Student: The target is the phosphopantetheine binding protein from Anaerobacterium chartisolvens.

Target sequence: MEIDYVRTVIKQLILKKAECPEFKDDIDLFSTGLNLNSIQYIELVVEIETKFGIKFDNKDLLIDAFNNVGELVRYVFSKVELKHKQE

Starting nanobody: QVQLQESGGGLEQPGGSLRLSCATSGVTGTILARGWYRQAPGKQRELVATFLVFGSKNYADFVEGRFTISRDNAKNTVYLQMNGLRPEDTAVYYCHAILRGSSGYGYEPYWGQGTQVTVSS

This is the structural model for those sequences.
Amino acid sequence: MEIDYVRTVIKQLILKKAECPEFKDDIDLFSTGLNLNSIQYIELVVEIETKFGIKFDNKDLLIDAFNNVGELVRYVFSKVELKHKQE
Amino acid sequence: QVQLQESGGGLEQPGGSLRLSCATSGVTGTILARGWYRQAPGKQRELVATFLVFGSKNYADFVEGRFTISRDNAKNTVYLQMNGLRPEDTAVYYCHAILRGSSGYGYEPYWGQGTQVTVSS
């Protein structure tokens, strides 16, 4: 699975909540960027888990776990890669 | 069946205090978040405060340090301590919870019926 595919899917999930039609990977998830609140953040994470069949580590469910969309994408990609290796 | 039961609303004077309670029953899985929303007449429902699964507390800017969210795990209850009440805090306050789906994936939202808070002008 390619990182570009993971990025595309994550951006589609974000767009359902943030109403920002286009953004770069360095955008902040919260008030200085996408303006997600803490409930929307937890919903997003859980939706990502479902879409890719992965689980975030407990520490990464915290609101300050990722500085921007790019960090989130790389984290998810690493989890997807680990799952694929175990298959 | 998951149920959220609010209590503690009422009529108060400016500068007064109220404590809202939300008892949760019927939960068999993980609660990802609990919190409080409010809705004033003619306005959209807005987030007031949240308590996330790993202890993080978050407040809307308009709270300005006046409200405190807390929980009592033994009673499966979340509280909103409201101090320094203002007429603009007049609204129906709703308890909200997000539970992890029964498969271990996804989430399910739940809402209480609401409790009226009225602050006289």

Tutor: All structures and binding changes here are computational predictions, not laboratory measurements.

Student: Numbering each chain sequentially, what does the binder mutation I98→M do?

Tutor: It is predicted to bind worse, so the starting design remains the incumbent. In CDR3, I98 rests against target I39 and E43, while methionine keeps only E43. Binder V53 gains contact with target L61, apparently without compensating.

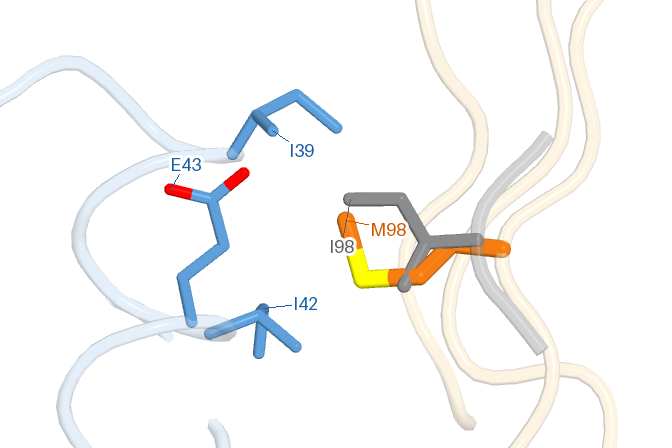
I98→M, with the old side chain gray, the new one orange, and target I39, I42 and E43 blue. Throughout, dashed lines are the polar contacts of just the one model drawn; the text counts only contacts that most of the models share.

Student: What about L52→V with I98→V?

Tutor: That is a predicted loss, and neither is kept. In CDR2, V52 retains target S38 and adds I42, while V98 retains target I39 but loses E43. Packing around I39 also shifts from binder L47 to Y37 and H96. Neither mutation can be blamed alone.

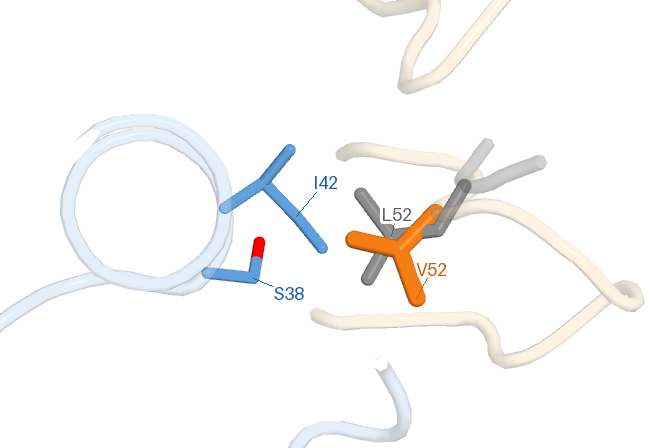
L52→V beside target S38 and I42.

Student: And N58→D in the binder's CDR2?

Tutor: It is predicted to be tolerated, with no real change, so the incumbent stays. Aspartate keeps asparagine's contact with target S38 and adds a hydrogen bond, which may merely replace one to water.

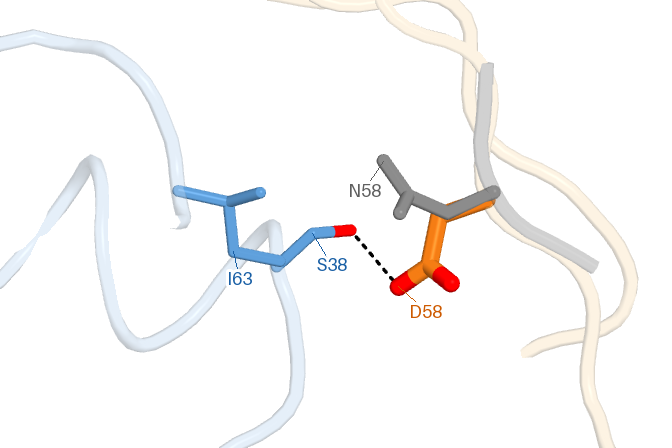
N58→D with target S38 and I63.

Student: How does Y107→W fare?

Tutor: The modelled interaction gets much weaker. This CDR3 tyrosine lies against target E43, V46 and E47, hydrogen-bonding to E47. With tryptophan, the binder has no reliable placement. Perhaps the larger ring, lacking a hydroxyl, fits that helix poorly.

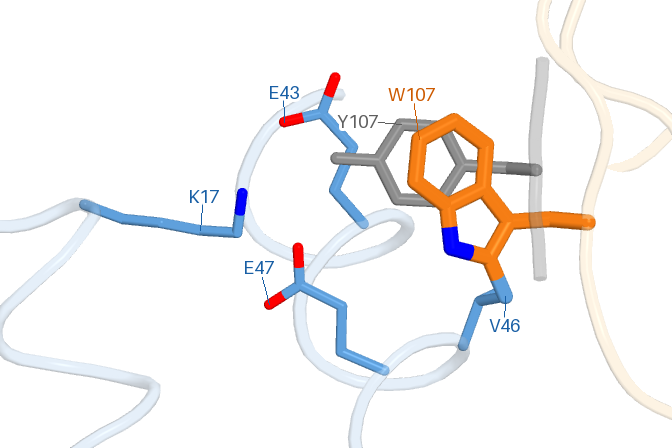
Y107→W among target K17, E43, V46 and E47.

Student: What if L32→F, I98→V, R100→N and G104→Y come together?

Tutor: The predicted loss is large, and the binding position becomes uncertain. In the incumbent, L32 in CDR1 touches target I42, I98 meets I39 and E43, R100 forms a salt bridge with E49, and G104's backbone bonds to K55. Disturbing any of these could contribute.

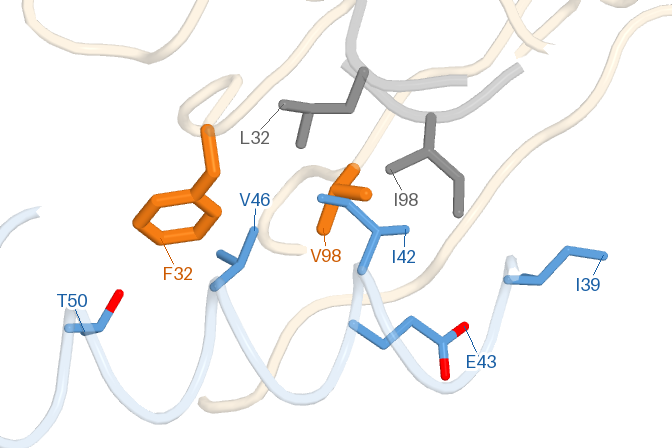
I98→V and L32→F near target I39, I42, E43 and V46.

Student: What does Y105→I do?

Tutor: It is predicted to be very damaging, leaving no dependable pose. In CDR3, Y105 spreads across target E49, T50, G53 and K55 and hydrogen-bonds to G53's backbone. Isoleucine probably cannot cover that surface, and its side chain cannot form hydrogen bonds.

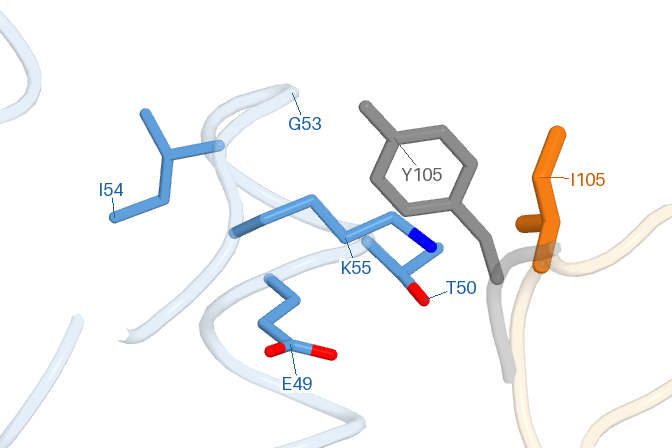
Y105→I with target E49, T50, G53 and K55.

Student: And G104→S?

Tutor: This design is predicted to bind far worse and cannot be placed confidently. G104 bonds to target K55 through its backbone, which serine could also do in principle. The loop may need a conformation or close approach that glycine allows.

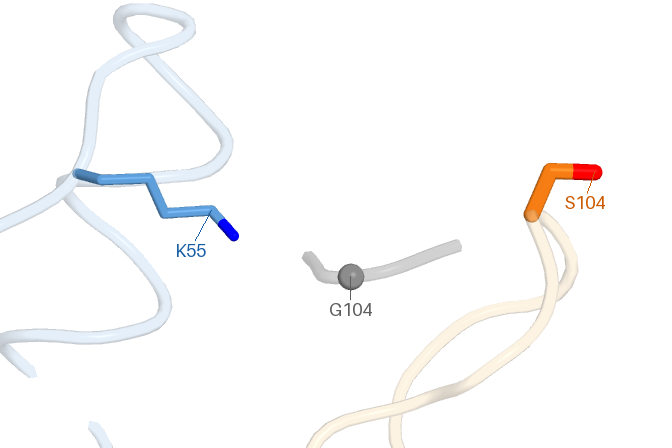
G104→S overlaid on the incumbent's pose, beside target K55.

Student: What about pairing G104→W with Y105→Q?

Tutor: A large predicted loss follows, with no trustworthy new contacts. The pair replaces both the glycine bonded to target K55 and the ring covering the neighboring helix end. Either could be enough.

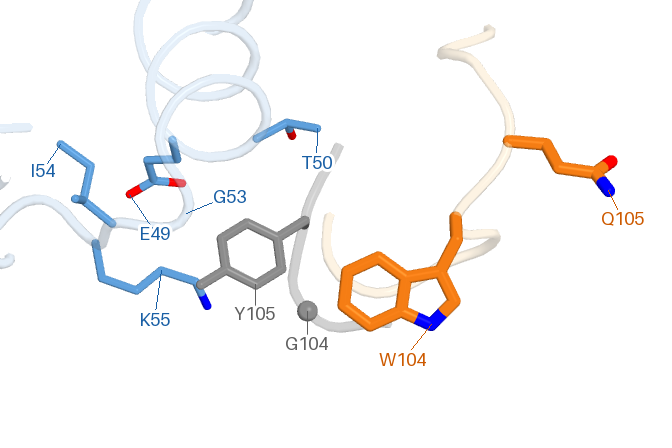
Y105→Q and G104→W on the incumbent's pose, with target E49, T50, G53 and K55.

Student: How about Y107→K?

Tutor: The modelled interaction weakens sharply, and its geometry is unresolved. Lysine might seem suited to target E43 and E47, but positive charge apparently cannot replace tyrosine's ring packing and hydrogen bond.

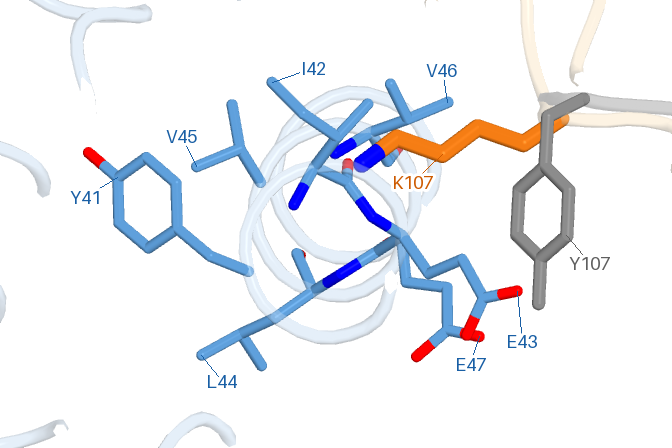
Y107→K laid onto the incumbent's pose, near target E43, V46 and E47.

Student: What happens with A33→R?

Tutor: It is predicted to be highly damaging, so the starting design still stands. A33 in CDR1 only grazes target I39. No convincing pose emerges with arginine, which may be too bulky and charged to sit beside that hydrophobic residue.

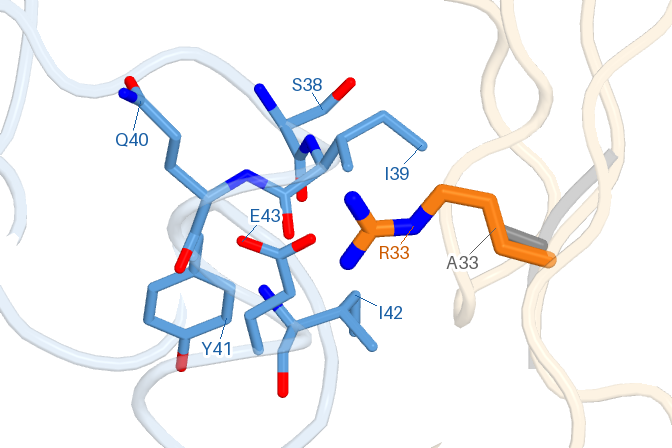
A33→R superimposed on the incumbent's pose, near target S38, I39 and I42.

Student: What about T30→E, F54→H, L99→I and P109→H together?

Tutor: They give a predicted gain, and this design becomes the incumbent. In CDR2, H54 keeps phenylalanine's contacts with target N58 and L61 and adds a hydrogen bond to that asparagine. In CDR3, H109 bonds to target E43, where proline has no steady contact. Binder positions 30 and 99 make no lasting contact before or after. Elsewhere, binder V53 gains target L61 and I98 loses E43. The new hydrogen bonds are a plausible explanation, but no mutation is isolated.

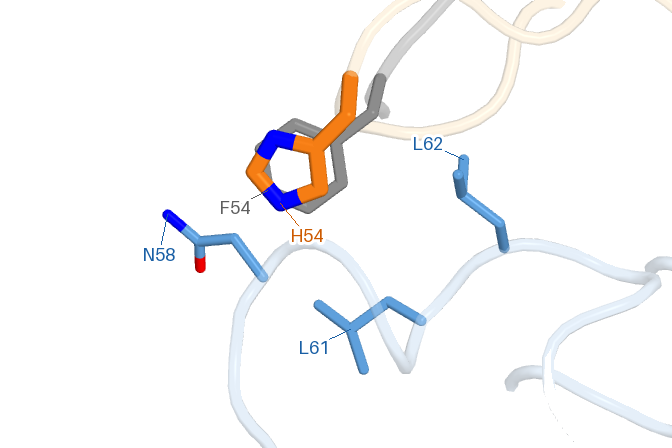
F54→H beside target N58, L61 and L62.

Student: On that background, what does I98→L do?

Tutor: It is predicted to bind better and is carried forward. The side chain trades target I39 for I42, while binder L52 loses I42 and binder N58 gains a hydrogen bond to target S38. Leucine and isoleucine are equal in size, and methionine fares worse in the starting design, so shape seems to matter beyond hydrophobicity.

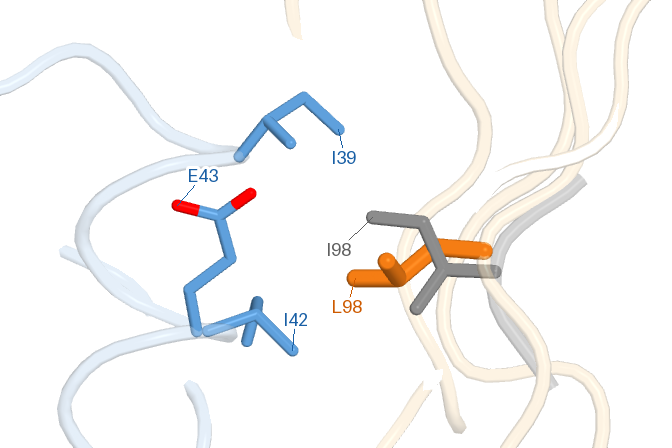
I98→L with target I39, I42 and E43.

Student: And H54→F, R100→I, G104→S and Y107→N?

Tutor: Predicted binding falls steeply, with no settled pose. These mutations replace the binder's partners for target N58, E49, K55 and E47. G104→S is already very damaging alone in the starting model, though the others may add to the loss.

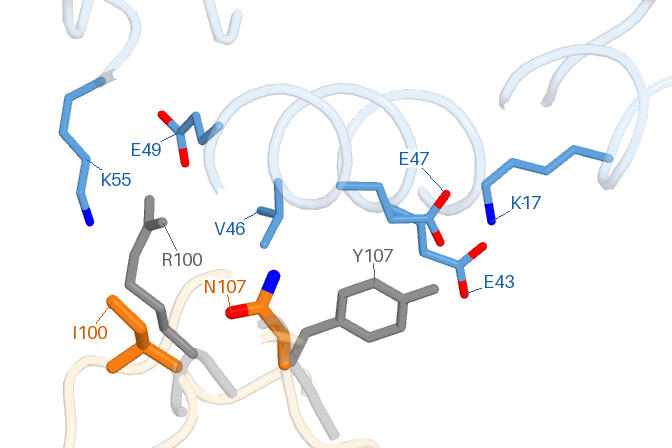
Y107→N and R100→I on the incumbent's pose, with target E43, E47, E49 and K55.

Student: What comes of S56→G with N58→D?

Tutor: The modelled interaction gets stronger, and both CDR2 mutations join the incumbent. Glycine gives up serine's faint contact with target L62, D58 keeps the packing and hydrogen bond to target S38, and binder L52 regains target I42. These contacts do not clearly explain the gain. N58→D alone is neutral in the starting design, so glycine, the pairing or the changed background could be responsible.

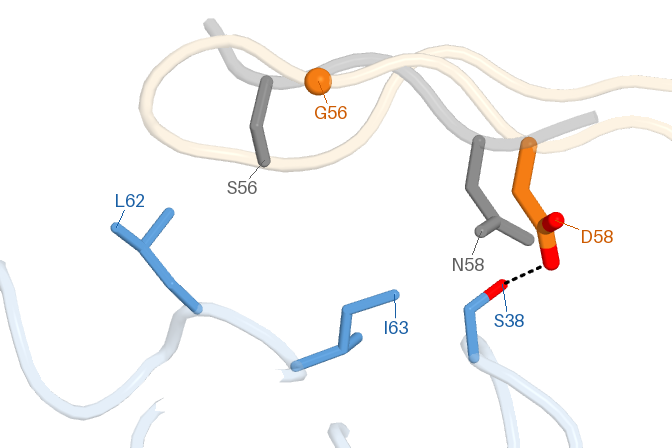
N58→D and S56→G near target S38, L62 and I63.

Student: How do L52→K, R100→E, G104→L and Y105→R fare?

Tutor: They bring a large predicted loss and leave the binder's position unclear. Judging from the incumbent, lysine would put a charge by target I42, and glutamate would face its own charge at target E49. The glycine and tyrosine that meet target K55 are gone too.

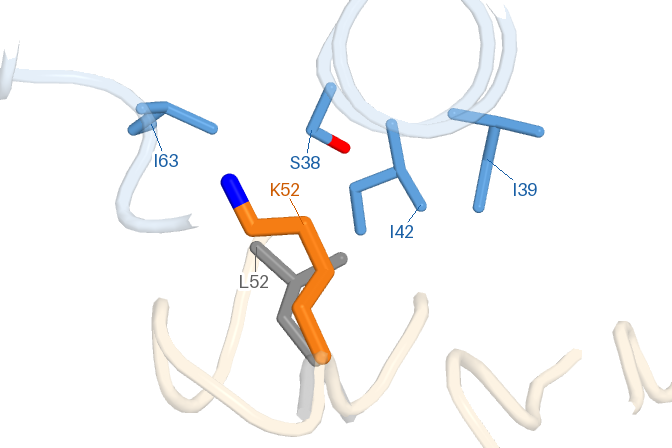
L52→K overlaid on the incumbent's pose, with target S38, I39, I42 and I63.

Student: What about L52→P, D58→K, Y105→S and Y107→R?

Tutor: The design is predicted to bind much worse, with no reliable arrangement. It changes the CDR2 residues against target S38 and removes the CDR3 rings covering target V46 and T50. Proline might also distort the backbone, but the effects cannot be separated.

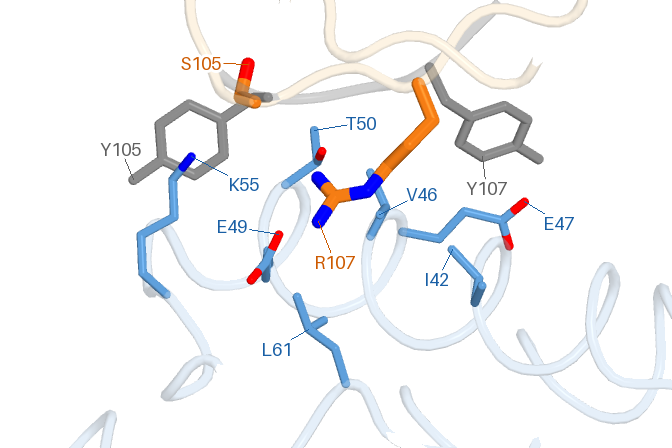
Y107→R and Y105→S on the incumbent's pose, with target V46, E47, E49, T50 and K55.

Student: And H96→Y with Y107→R?

Tutor: The pair is predicted to be strongly damaging. At the base of CDR3, Y96 sits against target I39, which histidine only brushes, and binder L98 gains target E43. R107 keeps target V46 and forms a salt bridge with E47, but loses the packing against both glutamates and approaches the positive target K17. Repulsion and the missing ring may outweigh the salt bridge, although H96→Y could contribute.

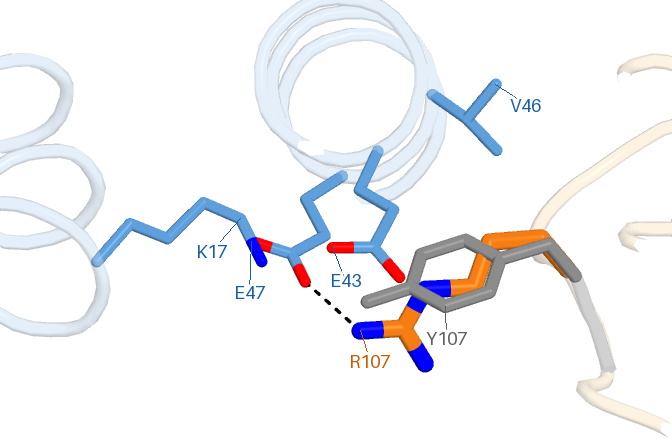
Y107→R among target K17, E43, V46 and E47.

Student: Which design is best overall?

Tutor: The one carrying T30→E, F54→H, S56→G, N58→D, I98→L, L99→I and P109→H. It is predicted to bind far better than the start, with a confidently modelled interface.

Its sequence: QVQLQESGGGLEQPGGSLRLSCATSGVTGEILARGWYRQAPGKQRELVATFLVHGGKDYADFVEGRFTISRDNAKNTVYLQMNGLRPEDTAVYYCHALIRGSSGYGYEHYWGQGTQVTVSS

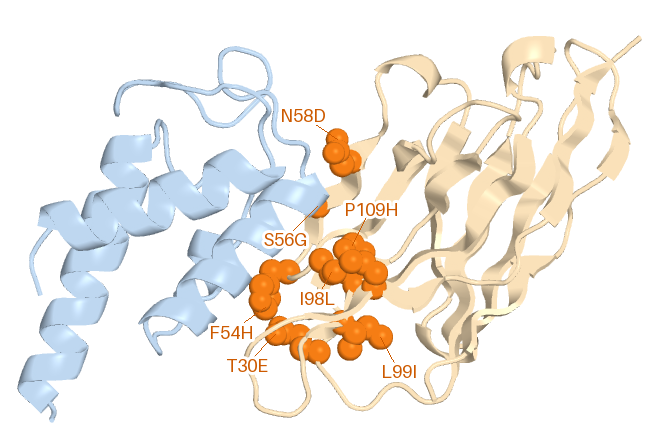
The final complex, with the target pale blue, the binder pale orange and side chains that differ from the start as orange spheres.

Student: So what does this target want from a binder?

Tutor: The predictions favor a CDR3 with glycine at 104 and tyrosines at 105 and 107, where single mutations give the clearest evidence. The backbones of G104 and G106 bond to target K55 and T50, Y105 covers the helix end, and Y107 lies along the helix and bonds to E47. Binder R100 pairs with target E49, though its role is never isolated.

The target's I39, I42 and L61 take mostly hydrophobic partners: binder L32, L47, T50, L52, V53 and, preferably, leucine at 98. Around them, the favored design offers hydrogen bonds from H54, D58 and H109 to target N58, S38 and E43, respectively, although those residues bring predicted gains only in combinations.

The predictions argue against adding a side chain at binder position 104, replacing either tyrosine, or placing arginine at 33. Nearby glutamates are not reason enough to put a positive charge at 107.